# Shaping a nanobody against a TonB C-terminal domain-containing protein

The surface this nanobody covers in the models is a patch where a helix lies beside a beta strand, with a short loop connecting them. It mixes hydrophobic, polar and charged side chains, and belongs to a TonB C-terminal domain-containing protein from Komagataeibacter nataicola (the sequence may be just one domain of it). All structures and shifts in binding described here are computed, and none has been measured.

Target sequence: MKLNHPIGAALLLAVTGWASLARTAIAGDLQTYIQVTVTSPYGPAFNRKIANAINKVTYYPLESSRHGEQGIASVHVVVRNSDGVVTSHRLTRATGFYYLDVQSCLAASRYIHLPTNPRLTTDYYTADVDFHYLMARTP

Starting nanobody: QVQLQESGGGLVQAGGSLRLSCAASGSISGSDIMGWYRQAPGKQREFVAISISEYKYYAGSVKGRFTISRDNAKNTVYLQMNSLEPEDTAVYYCNVLTRRGGYWGQGTQVTVSA

Computed backbone of the complex, before any changes:
Amino acid sequence: MKLNHPIGAALLLAVTGWASLARTAIAGDLQTYIQVTVTSPYGPAFNRKIANAINKVTYYPLESSRHGEQGIASVHVVVRNSDGVVTSHRLTRATGFYYLDVQSCLAASRYIHLPTNPRLTTDYYTADVDFHYLMARTP
Amino acid sequence: QVQLQESGGGLVQAGGSLRLSCAASGSISGSDIMGWYRQAPGKQREFVAISISEYKYYAGSVKGRFTISRDNAKNTVYLQMNSLEPEDTAVYYCNVLTRRGGYWGQGTQVTVSA
């Protein structure tokens, strides 16, 4: 899906109907927010380590912010515990927006090594990563 | 390293169909992100279709006319293009995103005559 205009900017330009020059009401800027959360059986401290690592490489794609795209993406990852390499990933919940879903998969799997857990005896661990993409006006 | 070779482009009349193929010469997995982009003269390269896991995404201008598919046994992704319009004229590029990086093909020309 591709939109040619930011809806807010176009709407603001068409606000008033008197005087020789139209005036537009100024609304607050539309801001982007991302929350990364992780679910795994290994406890909240380890889940926060994973989420923090992924958050460092997560960004709101510019094309998505320009078109008001929002939603939740979920990525299931399989991680080699020896070095934090993601050996498998799967998008299990899509926002339905190309840029958001690609960014979620890349952030979860390809740009970083995830934390290792020295208390695990298994060669691999799994986690579910949720990306919450939100936009709201600032007051 | 992954090398990509597109094929199946050519000249076709409006309303016609073409099927593009992109064969990968390196190791790719079923979870790798594969897709098609295009660049018309004087325009920026734009997204056409992409496959992520079980999900498929299409640009609005091609939705309903184009279908992406893949054959993992052959390391090949396809773009079936139906109801072609002159505005579909472009160089079409295959793209694969793996955990080690992104790869582009050299492109294949599609020309749709009125």
């Amino acid at each position: 899906m591709k939109l040619n205009h930011p809806i807010g900017a176009a709407l603001l330009l068409a606000v008033t109907g008197w005087a020789s020059l139209a005036r537009t009401a100024i609304a607050g800027d539309l801001q982007t927010y991302i929350q990364v959360t992780v679910t795994s059986p290994y406890g909240p401290a380890f889940n926060r380590k994973i989420a923090n690592a992924i958050n460092k490489v997560t960004y709101y794609p510019l094309e998505s912010s320009r078109h008001g795209e929002q939603g939740i993406a979920s990525v299931h990852v399989v991680v080699r515990n020896s070095d934090g390499v993601v050996t498998s990933h799967r998008l299990t919940r899509a926002t339905g927006f190309y840029y958001l879903d690609v960014q979620s998969c890349l952030a979860a799997s390809r740009y970083i090594h995830l934390p290792t857990n020295p208390r695990l005896t298994t060669d691999y661990y799994t986690a579910d990563v949720d990306f919450h993409y939100l936009m709201a006006r600032t007051p | 390293q992954v090398q990509l070779q597109e094929s199946g482009g050519g000249l076709v009349q409006a309303g016609g169909s073409l099927r593009l193929s992109c064969a990968a010469s390196g190791s790719i997995s079923g979870s790798d992100i594969m897709g098609w982009y295009r660049q018309a003269p004087g325009k920026q390269r734009e997204f056409v279709a992409i496959s992520i896991s079980e999900y498929k995404y299409y640009a609005g201008s091609v939705k309903g006319r184009f279908t992406i598919s893949r054959d993992n046994a052959k390391n090949t992704v396809y773009l079936q293009m139906n109801s072609l319009e002159p505005e579909d004229t472009a160089v079409y590029y295959c793209n694969v995103l793996t955990r080690r990086g992104g790869y582009w093909g050299q492109g294949t020309q599609v020309t749709v005559s009125a």

Each design is made from the running best and compared with it. Changes always refer to the binder.

## 1. Y58E

The starting nanobody has no reliably modelled position on the target, so Y58 in CDR2 has no partners I can name. Engagement of the target by the Y58E variant is predicted to wane. The variant cannot be placed reliably either, so contacts don't explain the cost of trading an aromatic ring for an acid. The start remains the running best.

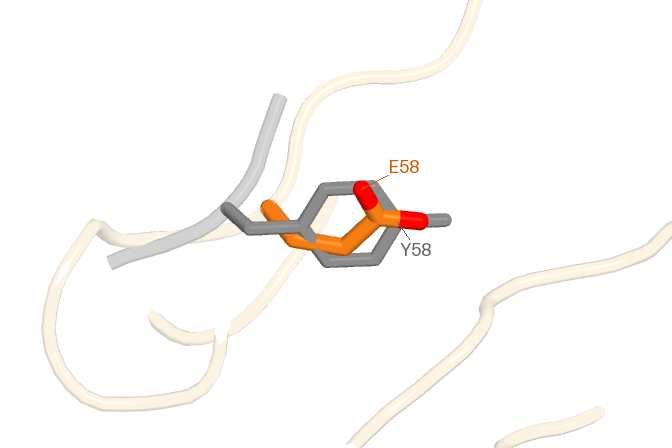
Overlay of Y58E, with the old side chain gray and the new one orange; target residues, blue in the close-ups, are too distant to appear here. These views use one predicted model apiece and draw its polar contacts as dashes; the description keeps to bonds found in a majority of the models.

## 2. D32V/S53K

This design removes a negative charge from CDR1 and adds a positive one to CDR2, at positions with no established contacts. As long as D32V/S53K is included, the binder is expected to underperform the running best. Its placement stays uncertain, and I can't say which change is responsible. Both are dropped.

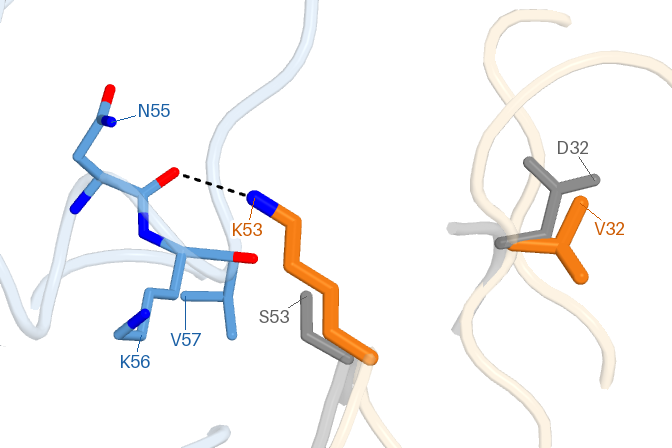
Overlay of D32V/S53K, with target residues N55, K56 and V57.

## 3. Y57V

Y57 in CDR2, also without assignable partners, becomes a small branched residue with neither ring nor hydroxyl. On this prediction, Y57V would make binding weaker. There is still no trustworthy complex to explain why, and the tyrosine stays.

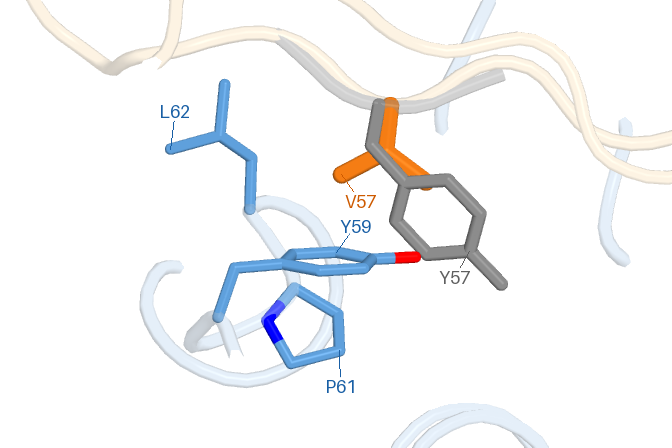
Overlay of Y57V, with target residues Y59, P61 and L62.

## 4. R99D

Here the charge is reversed at R99 in CDR3, whose contacts are likewise undefined. My guess from the modelling is that R99D leaves binding about unchanged. The nanobody still finds no definite orientation, and the change is not kept.

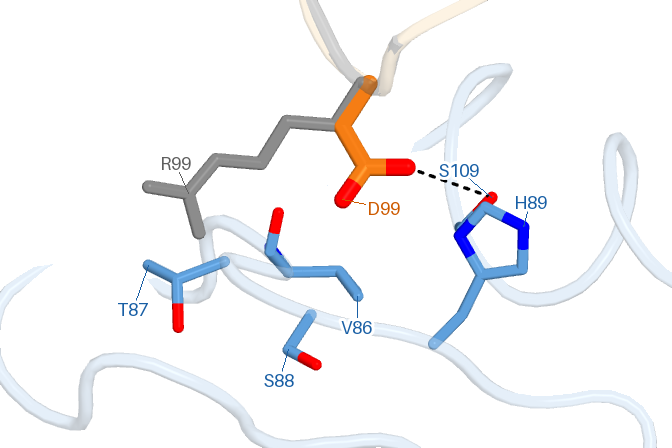
Overlay of R99D, with target residues V86, T87, S88, H89 and S109.

## 5. G102D

G102 in CDR3 has no side chain and no known partner, and this design gives it a short acidic one. Predicted engagement of the target by the G102D variant intensifies greatly.

The nanobody now has a credible pose, in which its D102 forms a salt bridge with target R110 on the helix. The likely reason is that pairing a carboxylate with the arginine's positive charge anchors CDR3, and losing a flexible glycine may also steady the loop. This becomes the running best.

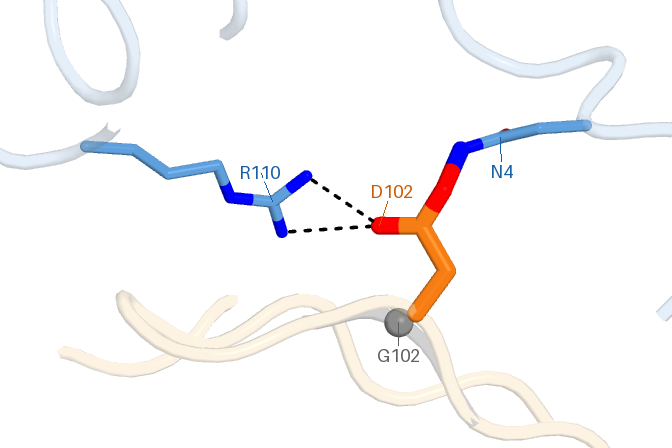
Overlay of G102D, with target residues N4 and R110.

## 6. G101A

Next door, binder G101 hydrogen-bonds through its backbone to target R110, and alanine adds a methyl group. With G101A included, the binder is predicted to outbind the running best.

A101 makes the same backbone bond, so the contacts alone don't account for the gain. Alanine allows fewer backbone conformations than glycine, which may hold the loop closer to its bound shape. G101A is carried forward.

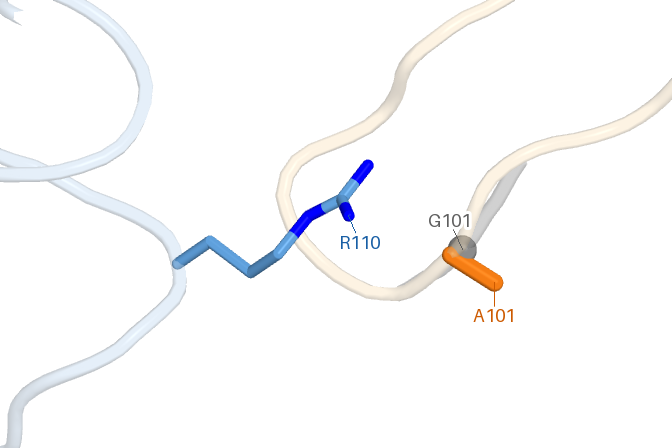
Close-up of G101A, with target R110.

## 7. I50M

I50 in CDR2 rests against target Y98, and methionine replaces it with a longer, unbranched hydrophobic chain. On this prediction, I50M would make binding stronger.

M50 keeps the contact with target Y98 and also reaches target V102, a helical turn away, although binder R99 stops leaning on target S109. The extra reach and flexibility probably let methionine cover more of the helix's greasy face. I50M joins the running best.

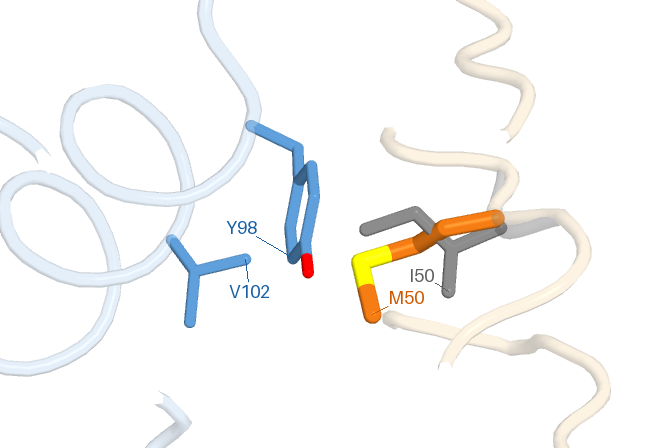
Overlay of I50M, with target residues Y98 and V102.

## 8. Y57K

Binder Y57 now lies against target G96, F97, Y98 and D101, where the loop enters the helix, and hydrogen-bonds to that aspartate. This design puts lysine there. Going by the computed result, my guess is that Y57K weakens binding severely.

The variant loses any dependable placement. Lysine could in principle pair with target D101, but a positive charge apparently cannot replace a broad ring and its hydroxyl. Y57 is retained.

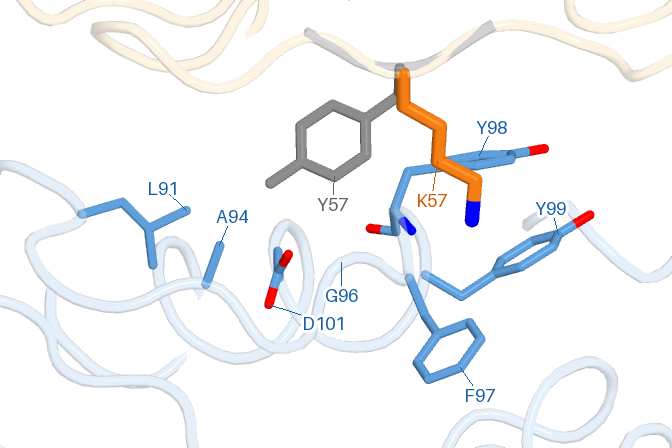
Overlay of Y57K, with target residues including G96, F97, Y98 and D101.

## 9. S29K/D102E

Binder S29 in CDR1 only grazes target T87, while binder D102 holds the salt bridge to target R110. Modelled engagement by the S29K/D102E variant falls sharply.

K29 finds no lasting partner, and E102 merely brushes target R110. Binder A101 loses its backbone bond to that arginine and M50 loses target V102, though binder R99 regains target S109. I suspect glutamate's extra methylene upsets the anchor's geometry despite the conserved charge, but the lysine may contribute too. Neither change is kept.

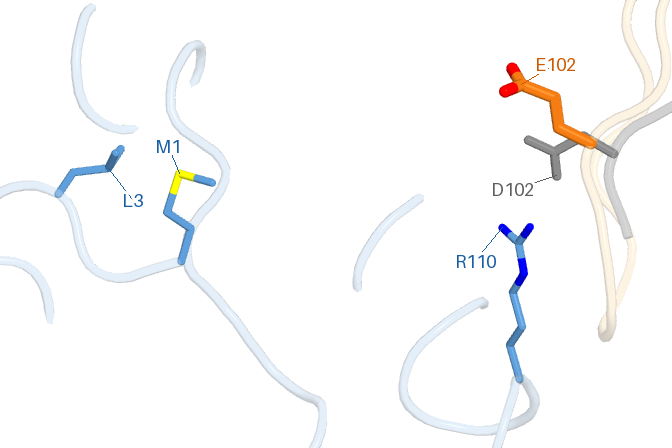
Close-up of D102E, with target residues M1, L3 and R110.

## 10. S29E

This time binder S29, with its glancing contact to target T87, is changed alone and to an acid. As long as S29E is included, the binder is expected to track the running best closely.

E29 stays just as marginal against target T87. Binder I33 picks up target C105 while M50 lets go of target V102. Position 29 seems too peripheral for an acid to add much, and serine stays.

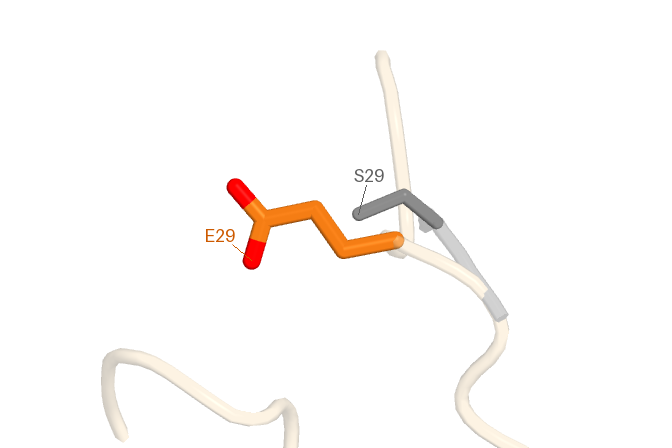
Close-up of S29E, with no target residue near enough to draw.

## 11. M50L/D102L

Leucine replaces both binder M50, which covers target Y98 and V102, and binder D102, the charge partner of target R110. On this prediction, M50L/D102L would make binding far weaker.

No convincing complex remains. Leucine cannot form a salt bridge, making position 102 the natural suspect, but M50L is never tested alone and its share is unknown. The running best stands.

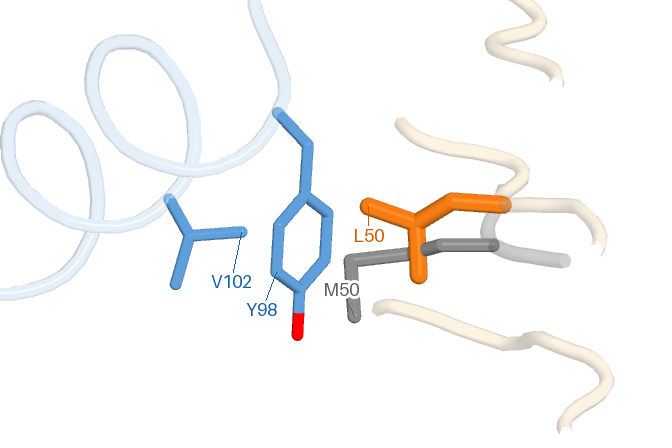
Close-up of M50L, with target residues Y98 and V102.

## 12. Y57R

Arginine, with its flat, hydrogen-bonding tip, replaces the binder tyrosine that sits against target G96, F97, Y98 and D101. My reading of the prediction is that Y57R weakens binding greatly.

The nanobody can no longer be positioned with confidence. With valine, lysine and arginine all faring worse than tyrosine, the site plausibly needs aromatic packing together with the hydrogen bond to target D101, though these designs don't separate the two. The change is discarded.

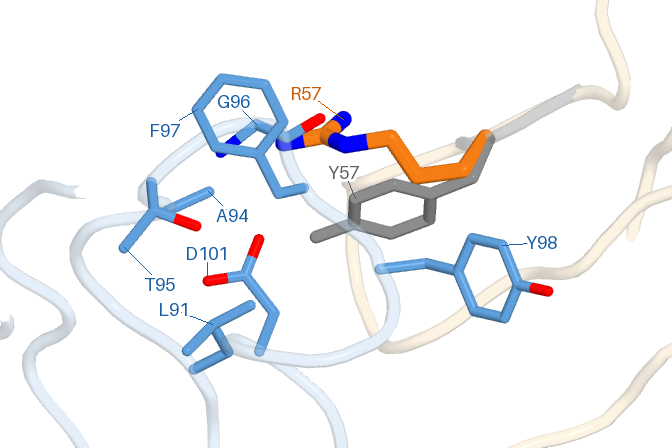
Overlay of Y57R, with target residues including A94, G96, F97, Y98 and D101.

## 13. R99D

The charge reversal returns in a background where binder R99 lies against target V85 and hydrogen-bonds to the backbone of target V86. Computed engagement by the R99D variant persists essentially unchanged.

D99 hydrogen-bonds to target H89 and S109 instead. This looks like an even trade between sets of contacts, and the running best keeps R99.

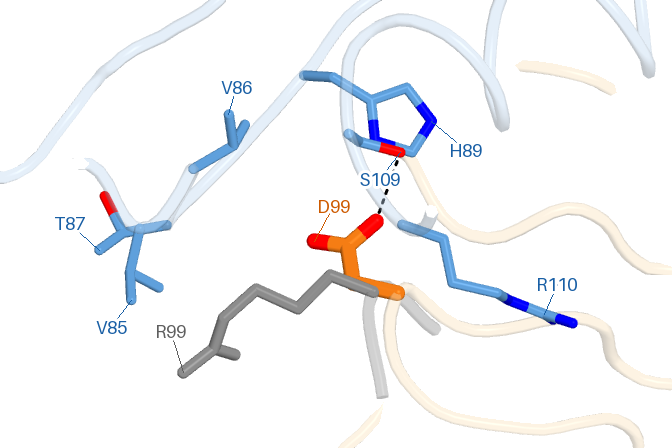
Close-up of R99D, with target residues including V85, V86, H89 and S109.

## 14. S31D/L97I

S31 in CDR1 sits against target H89 on the strand, while L97 in CDR3 only skims target V102 and R110. With S31D/L97I included, the binder is predicted to outbind the running best.

D31 nestles against target S88 and H89, with a hydrogen bond to S88 and backbone hydrogen bonding with H89. Binder I97 meets target L106 on the helix. Either better polar pairing along the strand or a closer hydrophobic fit from isoleucine's different branching could explain the gain, and neither is isolated. Both changes are carried forward.

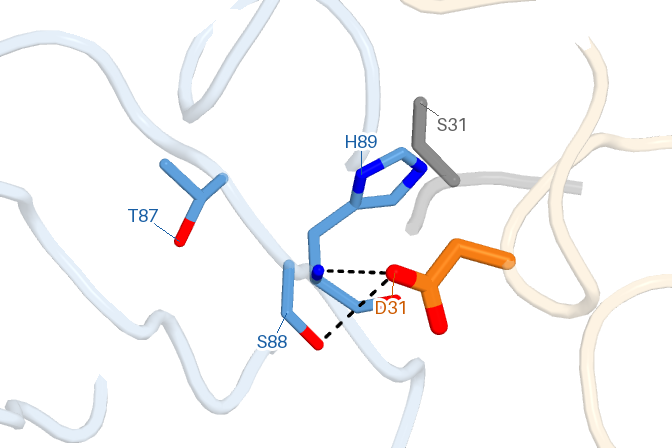
Close-up of S31D, with target residues T87, S88 and H89.

## 15. Y55P/R100Y

Y55 in CDR2 stretches along target L91, T92, R93 and A94 and hydrogen-bonds to the T92 backbone. R100 in CDR3 has only faint contact with target R110. My guess from the models is that Y55P/R100Y weakens binding by a wide margin.

P55 retains only target A94, and Y100 stays marginal. Binder S53 loses its bond to the backbone of target L91, and D31 loses its packing with target S88 and its bond to the H89 backbone. Binder R99 does gain contact with target T87. Proline, small and lacking a backbone NH, probably loosens the hold along the strand, although R100Y cannot be cleared. Both are dropped.

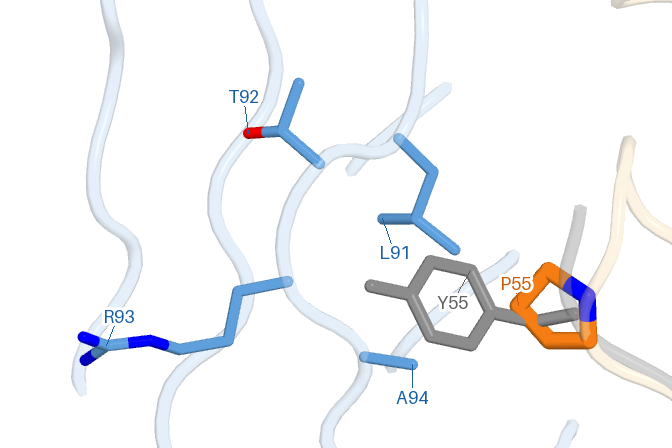
Close-up of Y55P, with target residues L91, T92, R93 and A94.

## 16. R99Y

Binder R99 now only brushes target V85, V86, S109 and R110, and this design offers an aromatic ring instead. Engagement by the R99Y variant is predicted to wane.

Y99 grazes the same residues plus target T87 and H89 without settling against any. Binder I33 gains target C105, but D31 loses its packing with target S88 and its bond to the H89 backbone. Since aspartate is tolerated here in earlier backgrounds, I'd blame the rigid ring disturbing its neighbours more than the loss of positive charge. R99 stays.

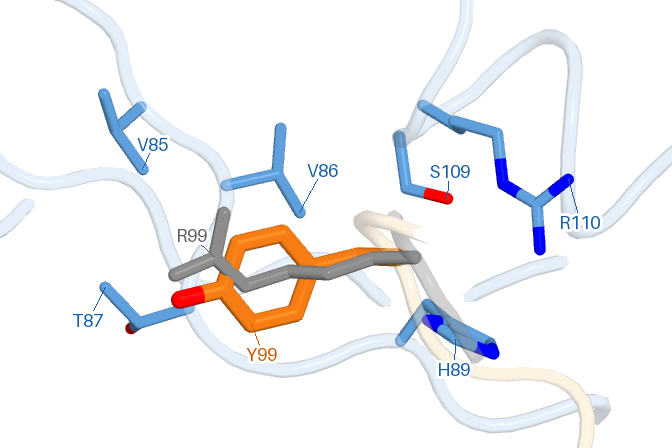
Close-up of R99Y, with target residues V85, V86, T87, H89, S109 and R110.

## 17. D102W

Binder D102, salt-bridged to target R110, becomes tryptophan, whose ring can in principle stack with arginine. As long as D102W is included, the binder is expected to underperform the running best.

W102 hardly meets target R110. Binder T98 also loses its backbone bond to that arginine, and D31 loses its hold on target S88. Removing the salt bridge and adding bulk seems to unsettle the interface as far away as CDR1. The aspartate is kept.

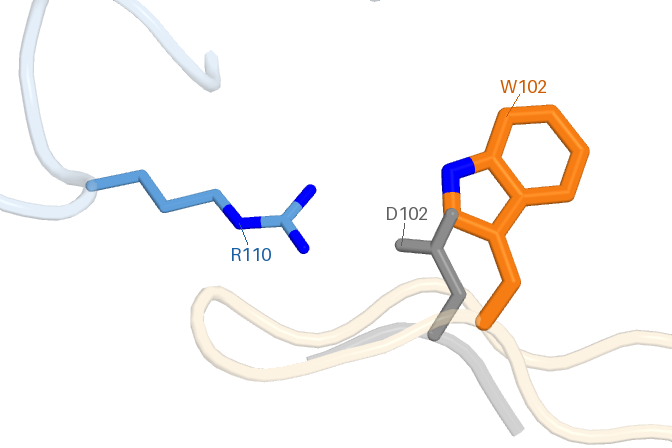
Close-up of D102W, with target R110.

## What this target wants from a binder

The best overall is design 14, which carries S31D/I50M/L97I/G101A/G102D. It is predicted to bind far better than the start, with a confidently modelled interface.

Final sequence: QVQLQESGGGLVQAGGSLRLSCAASGSISGDDIMGWYRQAPGKQREFVAMSISEYKYYAGSVKGRFTISRDNAKNTVYLQMNSLEPEDTAVYYCNVITRRADYWGQGTQVTVSA

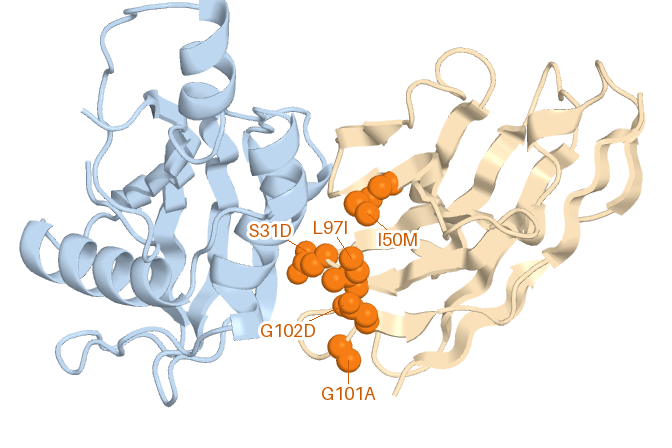
The whole final complex, with the target pale blue, the binder pale orange and side chains that differ from the start as orange spheres.

The predictions favor a short acid at binder position 102 to pair with target R110, supported by backbone hydrogen bonds from binder T98 and A101. Alanine is preferred to glycine at 101. Along the helix they favor hydrophobic cover: binder F47 and M50 on target Y98, binder I33, M50 and I52 on target V102, and binder I97 on target L106.

On the strand and loop, the favored binder has tyrosines at 55 and 57, which combine broad packing with hydrogen bonds. Its S53 bonds to the backbone of target L91, and its D31 to target S88 and H89, though the benefit of D31 is seen only together with I97.

The predictions argue against valine or a basic residue at binder position 57, glutamate at 58, tyrosine at 99 and tryptophan at 102. Proline at 55 and glutamate or leucine at 102 also look unfavorable, but that evidence comes from paired changes. An acid at 29 or 99 makes little predicted difference.